A tryptophan marks this site on the major cold shock protein, where it sits on a β-sheet alongside several phenylalanines, with charged loops around the rim.

Target sequence: MTNGTVKWFNAEKGFGFITQENGTDVFAHFSEIQSNGFKSLDEGQKVSFDLEQGQRGLQATNICKIA

The starting design, a helical minibinder of 94 residues: SKLRKLIDDFFDKFKKKLKKLKKKDSLSSAEKKKIRRKILRDMMKDFRKKLEANNASKYLKGISLDSFLDNMEDAIIDQADMMIDEDAEKKANQ

Backbone model:
């Protein structure tokens, strides 16, 4: 489990970026957002997530809003 | 940022092409998916060149240009496929 802050997200585009505590960015696919309703994140939103190393590089999975 | 503007410009053009495709009622959902993916693939080639020319990958710390483009293409396809499926579902319910 890793913490970060949403750098940018757009629900209409279906993706965004999360800046990790170490200063690196990670890609966020809309389907990985854990919510009861619509899947969206706000700029500056603090989140927790898992890092997964896929064939396309590191991705944020299991993204949960915190604070 | 320069990257955010480039992404916004890409989507503006893509949405216009999709709007024209959506109006072609003679095409099936599967035919529209095929054409949309071809449009996307062609536009991604041009987008890659624009990102390289603007050194835009430097705004993504820790994400390679290849990784970004592949993930972006996947996200666009997944969201667009969901919208087409919703339209077909609405027609079936009519």
């Amino acid at each position: 489990m890793t913490n970060g802050t949403v750098k940018w997200f757009n629900a209409e585009k279906g993706f965004g970026f999360i800046t990790q505590e170490n200063g690196t960015d990670v890609f966020a696919h809309f389907s990985e957002i854990q919510s009861n309703g619509f899947k969206s994140l706000d700029e500056g939103q603090k989140v927790s997530f898992d890092l997964e190393q896929g064939q396309r590089g590191l991705q944020a999975t299991n993204i949960c809003k915190i604070a | 940022s320069k990257l955010r503007k480039l992404i916004d410009d890409f989507f503006d053009k893509f949405k216009k092409k999709l709007k024209k495709l959506k109006k072609k009622d003679s095409l099936s959902s599967a035919e529209k998916k095929k054409i949309r993916r071809k449009i996307l693939r062609d536009m991604m080639k041009d987008f890659r060149k624009k990102l390289e020319a603007n050194n835009a990958s430097k705004y993504l710390k820790g994400i390679s240009l290849d990784s970004f483009l592949d993930n972006m293409e996947d996200a666009i396809i997944d969201q667009a496929d969901m919208m087409i499926d919703e339209d077909a579902e609405k027609k079936a319910n009519q």

All structures and binding effects here come from modelling, not from experiments.

Binder helix 1 lies against target Trp8 and Lys13, a loop passes target Phe17 and Asp25, and helix 3 runs from target Arg56 to Phe30. Mutations are always in the binder, and each variant is compared with the parent, meaning the best design so far.

Ile63Leu/Asp74Val/Asp78Ala alters a loop residue touching target Phe17, Asp25 and Val26, plus two helix 3 aspartates that bond to target Arg56 and His29. Predicted affinity is lower. Leu63 keeps only the Phe17 contact, Val74 cannot form the salt bridge, and Ala78 has no stable contact. Any of these losses could be responsible.

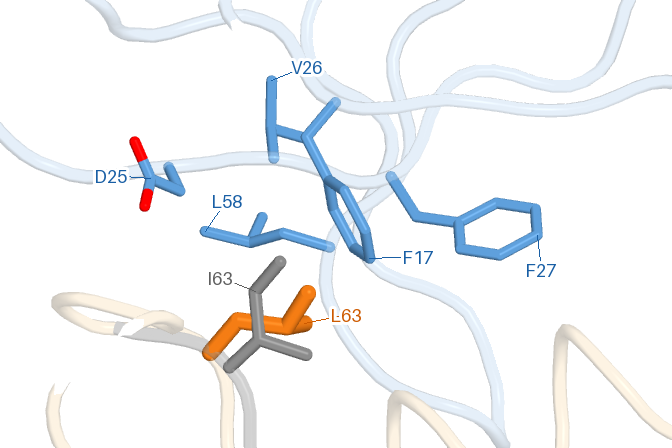
Ile63Leu near target Phe17, Asp25 and Val26, with the old side chain gray, the new one orange and target residues blue. Only one of the repeated predictions is pictured each time, with dashes for its possible hydrogen bonds; the description keeps to bonds found in a majority of the models.

Arg4Tyr/Ser67Tyr/Asp74Phe puts aromatics where the parent has salt bridges to target Glu43 and Arg56 (positions 4 and 74) and a hydrogen bond to the Arg56 backbone (67). Predicted affinity is essentially unchanged. Both tyrosines bond to the target backbone, and Tyr67 lies against target Phe27, Arg56 and Gly57. Losing the salt bridges and some neighboring packing may cancel those gains.

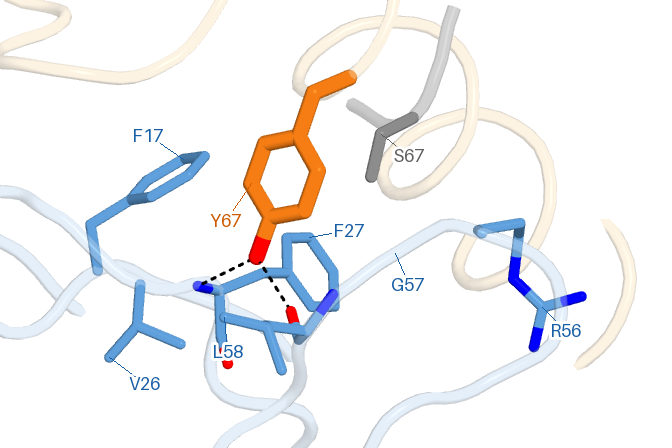
Ser67Tyr beside target Phe27, Arg56, Gly57 and Leu58.

In Arg4Ala/Met72Arg/Ala75Tyr, the arginine being replaced touches target Trp8 and Glu43, while both helix 3 residues rest on target Phe15. This is expected to hurt badly, and the model finds no reliable binding arrangement. Charge and bulk over Phe15 are plausible causes, though the shortened residue 4 may contribute.

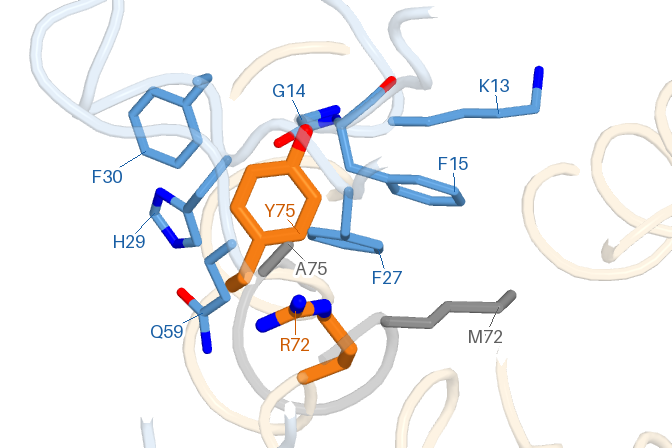
Ala75Tyr and Met72Arg, laid onto the parent's pose, near target Phe15 and Phe27.

Phe11His changes a helix 1 ring that contacts target Lys13 and Phe15. It is expected to help, and this variant becomes the parent. His11 sits against target Glu12 and Lys13, a charged loop that probably suits a polar ring. Binder Ala75 now reaches target Phe27 and binder Ile76 reaches Phe15, while Arg4 loses its salt bridge.

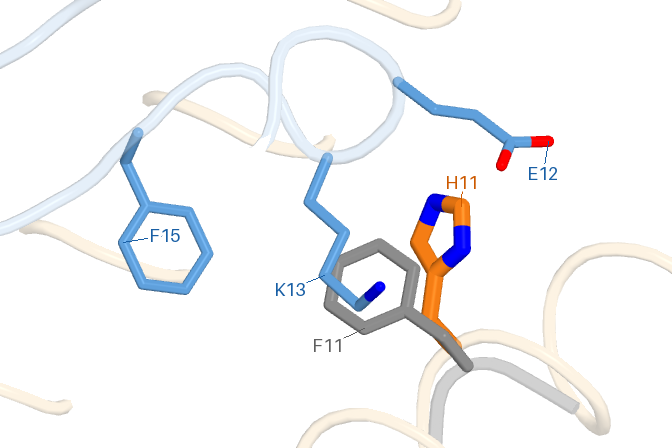
Phe11His with target Glu12, Lys13 and Phe15.

Asn71Met replaces a helix 3 amide that touches target Phe27 and hydrogen-bonds to Gln59 and the Arg56 backbone. Predicted affinity holds steady, so the asparagine stays. Methionine contacts the same residues, and its nonpolar surface may make up for the missing bonds.

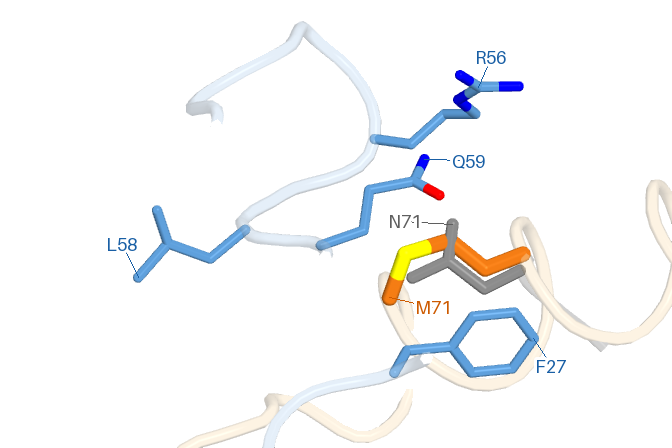
Asn71Met among target Phe27, Arg56 and Gln59.

Arg4Leu acts on a helix 1 residue whose only partner is now target Trp8. Predicted affinity is much higher, making this the new parent. Leucine also lies on the indole, probably covering it without the cost of taking a charge out of water. Elsewhere, binder Tyr59 gains packing against target Lys7 and Phe17, and binder Ile7 leaves Trp8.

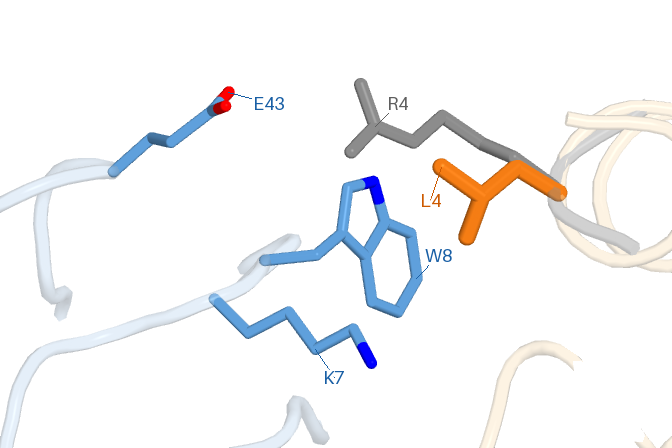
Arg4Leu with target Lys7, Trp8 and Glu43.

Ile76Tyr swaps a helix 3 side chain resting on target Phe15 for a larger ring. Predicted affinity is far lower. The tyrosine only grazes target Lys13 and Phe15, and binder Ala75 loses contact with target Phe27 and His29, suggesting that the bulk unseats the helix.

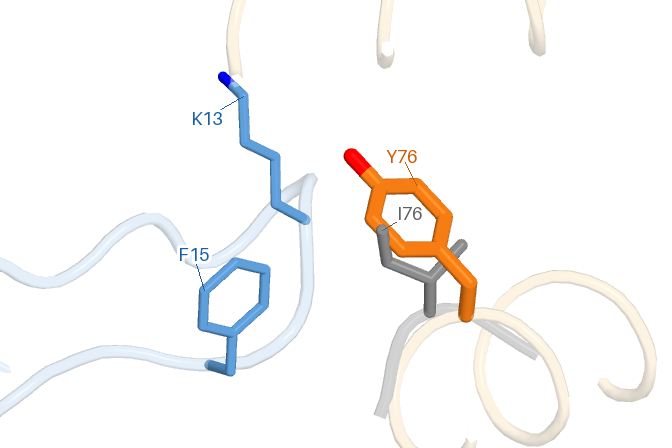
Ile76Tyr next to target Lys13 and Phe15.

Asn71Met/Gln79Lys/Lys90Arg combines the earlier methionine with two more helix 3 mutations. Gln79 bonds to the backbone of target Glu12 and touches Lys13, Gly14 and Phe30, whereas Lys90 has no lasting contact. No real change in affinity is predicted, and the parent stands. Met71 again packs without hydrogen bonds, Lys79 shifts its bond to the backbone of target Ala11, and Arg90 stays clear of the target.

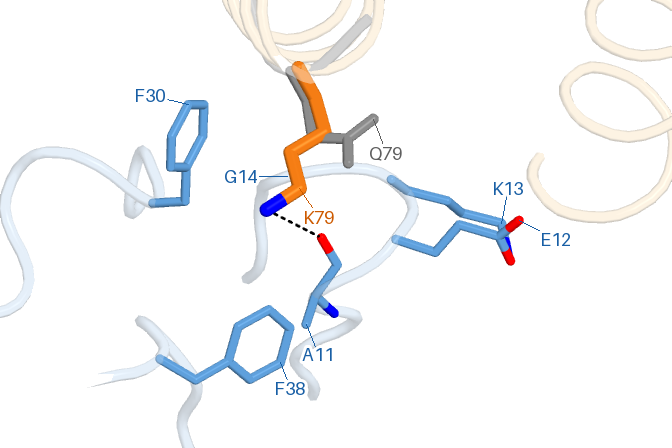
Gln79Lys near target Ala11, Glu12, Gly14 and Phe30.

Asp78Glu lengthens a helix 3 acid that hydrogen-bonds to target His29 and fits against both His29 and Phe30. The extra methylene is expected to hurt a great deal. Glutamate keeps the bond but loses the packing, and binder Ala75 comes off target Phe27. The shorter acid seems to let the helix sit closer.

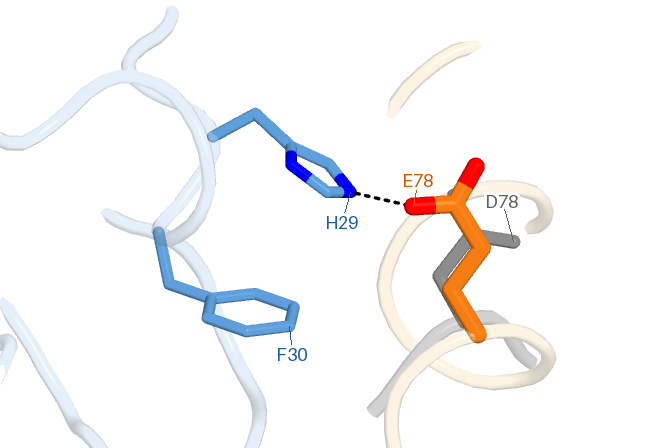
Asp78Glu facing target His29 and Phe30.

Leu60Ser puts a small polar residue where the binder loop leans on target Phe17. Predicted affinity is sharply lower. Serine still touches the ring, so the contacts alone do not explain the drop. It presumably shields much less of the aromatic face.

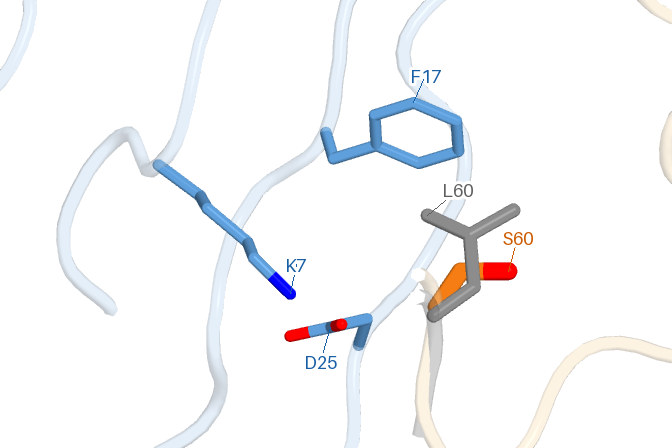
Leu60Ser with target Lys7, Phe17 and Asp25.

Asp74Glu/Gln79Lys/Asp87Ala changes three helix 3 residues: the salt-bridge partner of target Arg56, the glutamine bonded to the target Glu12 backbone, and an aspartate away from the interface. The set is expected to help, and all three mutations enter the parent. Glu74 keeps the bridge, Lys79 bonds to the target Ala11 backbone while touching Gly14 and Phe30, and Ala87 makes no stable contact. Better reach or reduced negative charge could matter, but no single mutation can be credited.

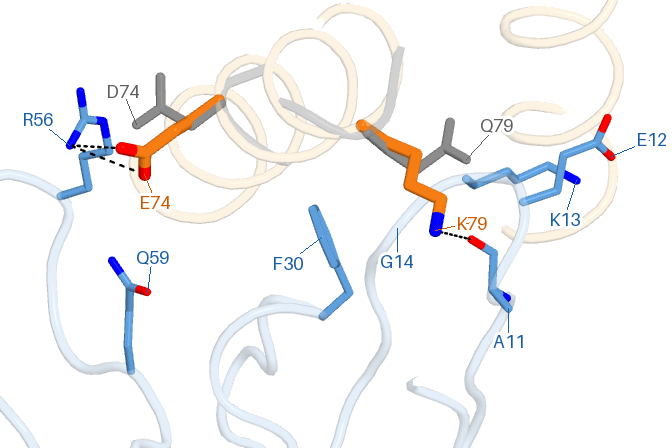
Gln79Lys and Asp74Glu with target Ala11, Gly14, Phe30 and Arg56.

Ile7Met alters a helix 1 residue that contacts target Lys13 and Phe15. Predicted affinity comes out lower. Methionine keeps Phe15 but trades Lys13 for Trp8, and its flexible chain may fill the space less snugly than a branched one.

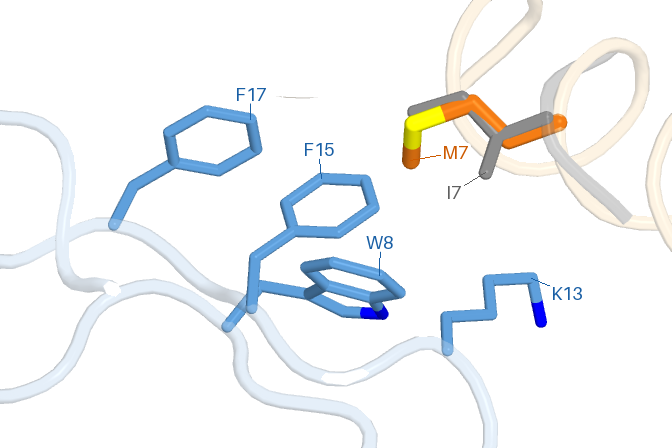
Ile7Met among target Trp8, Lys13 and Phe15.

Ile63Met makes the same substitution in the loop, over target Phe17, Asp25 and Val26. Predicted affinity stays about level, and isoleucine is retained. Methionine exchanges Phe17 for target Phe27, apparently an even trade between aromatic partners.

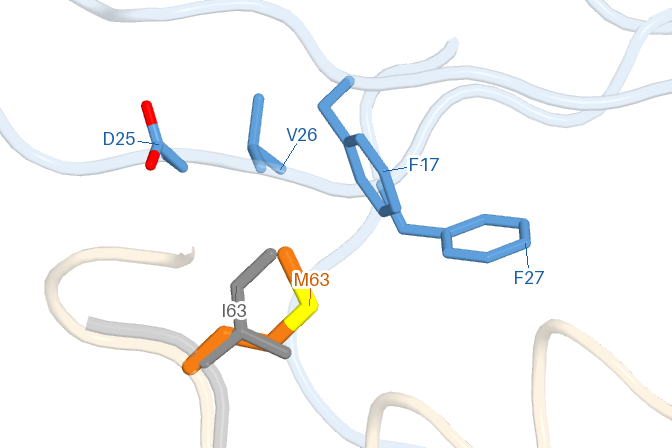
Ile63Met near target Phe17, Asp25, Val26 and Phe27.

Leu60Tyr enlarges the loop residue that covers target Phe17. This is expected to hurt. Tyrosine makes only glancing contact with target Lys7, Phe17 and Asp25, and binder Tyr59 loses its packing on Lys7. Taken with the serine result, this suggests a space suited to a medium-sized aliphatic group.

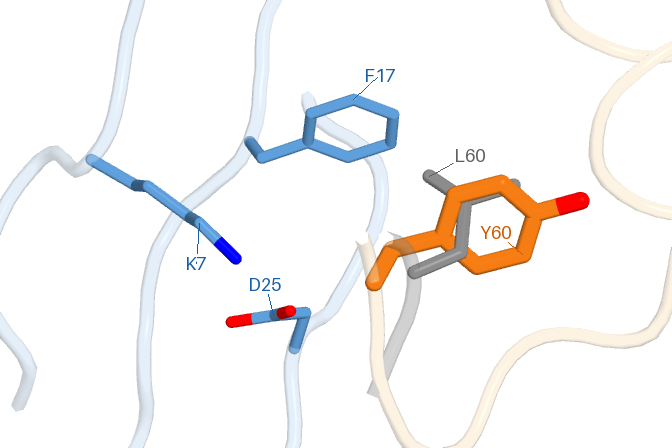
Leu60Tyr alongside target Lys7, Phe17 and Asp25.

Phe68Leu removes a helix 3 ring that touches target Phe17 and Phe27. The predicted effect on affinity is neutral, so the parent is kept. Leucine reaches only Phe17, but binder Leu60 and Ala75 pick up target Asp25 and His29, respectively, which may compensate.

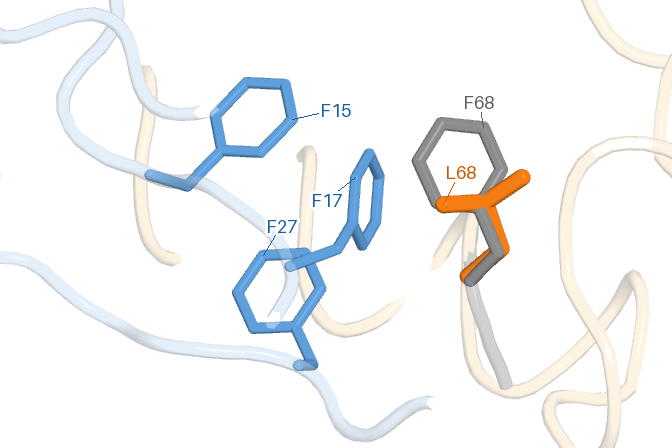
Phe68Leu with target Phe15, Phe17 and Phe27.

Tyr59Phe/Ile63Val/Met72Lys trims two loop residues, one against target Lys7 and one against Phe17, Asp25 and Val26, and replaces the methionine on target Phe15. Predicted affinity is much lower, with no trustworthy pose for the complex. The same happened in the variant containing Met72Arg, so a charge at 72 is a suspect, although neither variant isolates it.

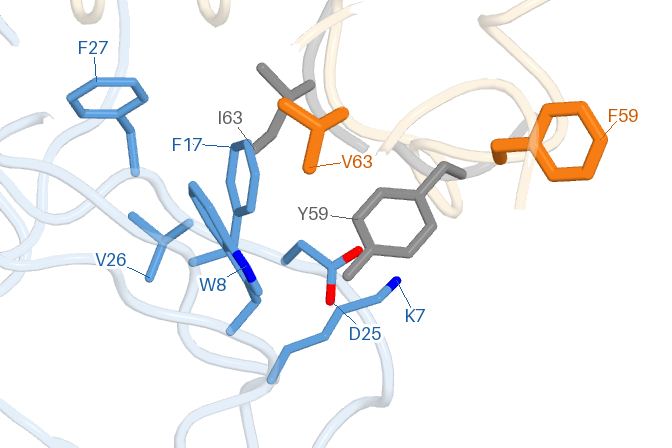
Ile63Val and Tyr59Phe, laid onto the parent's pose, near target Lys7, Phe17, Asp25 and Val26.

The best design overall carries Arg4Leu/Phe11His/Asp74Glu/Gln79Lys/Asp87Ala. Its predicted affinity is far higher than that of the starting design, and its interface is modelled with confidence.

Final sequence: SKLLKLIDDFHDKFKKKLKKLKKKDSLSSAEKKKIRRKILRDMMKDFRKKLEANNASKYLKGISLDSFLDNMEEAIIDKADMMIDEAAEKKANQ

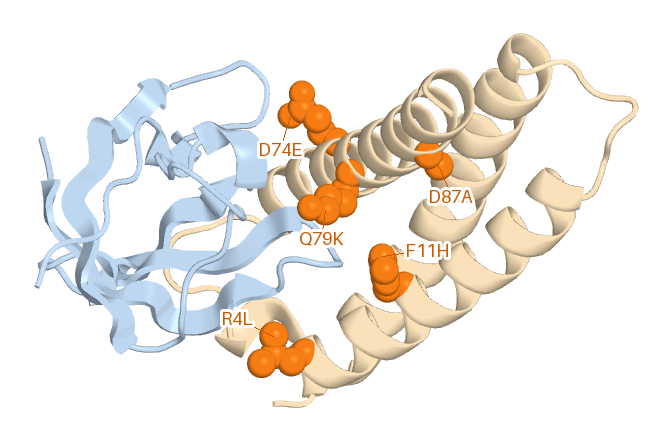
The final complex, with the target pale blue, the binder pale orange and side chains that differ from the start as orange spheres.

The predictions favor covering this target's aromatic rings with well-fitted aliphatic side chains: binder Leu4 on Trp8, Leu60 on Phe17, and Ile7, Met72, Ala75 and Ile76 around Phe15. Positions 63, 68 and 71 are more forgiving, accepting methionine, leucine and methionine, respectively.

At the rim, the modelled preference is for polar partners: binder His11 beside target Glu12 and Lys13, the short Asp78 against target His29 and Phe30, and, less certainly, an acid at 74 for target Arg56. The predictions argue against tyrosine at 60 or 76, serine at 60, methionine at 7, a longer acid at 78 and, tentatively, a positive charge at 72.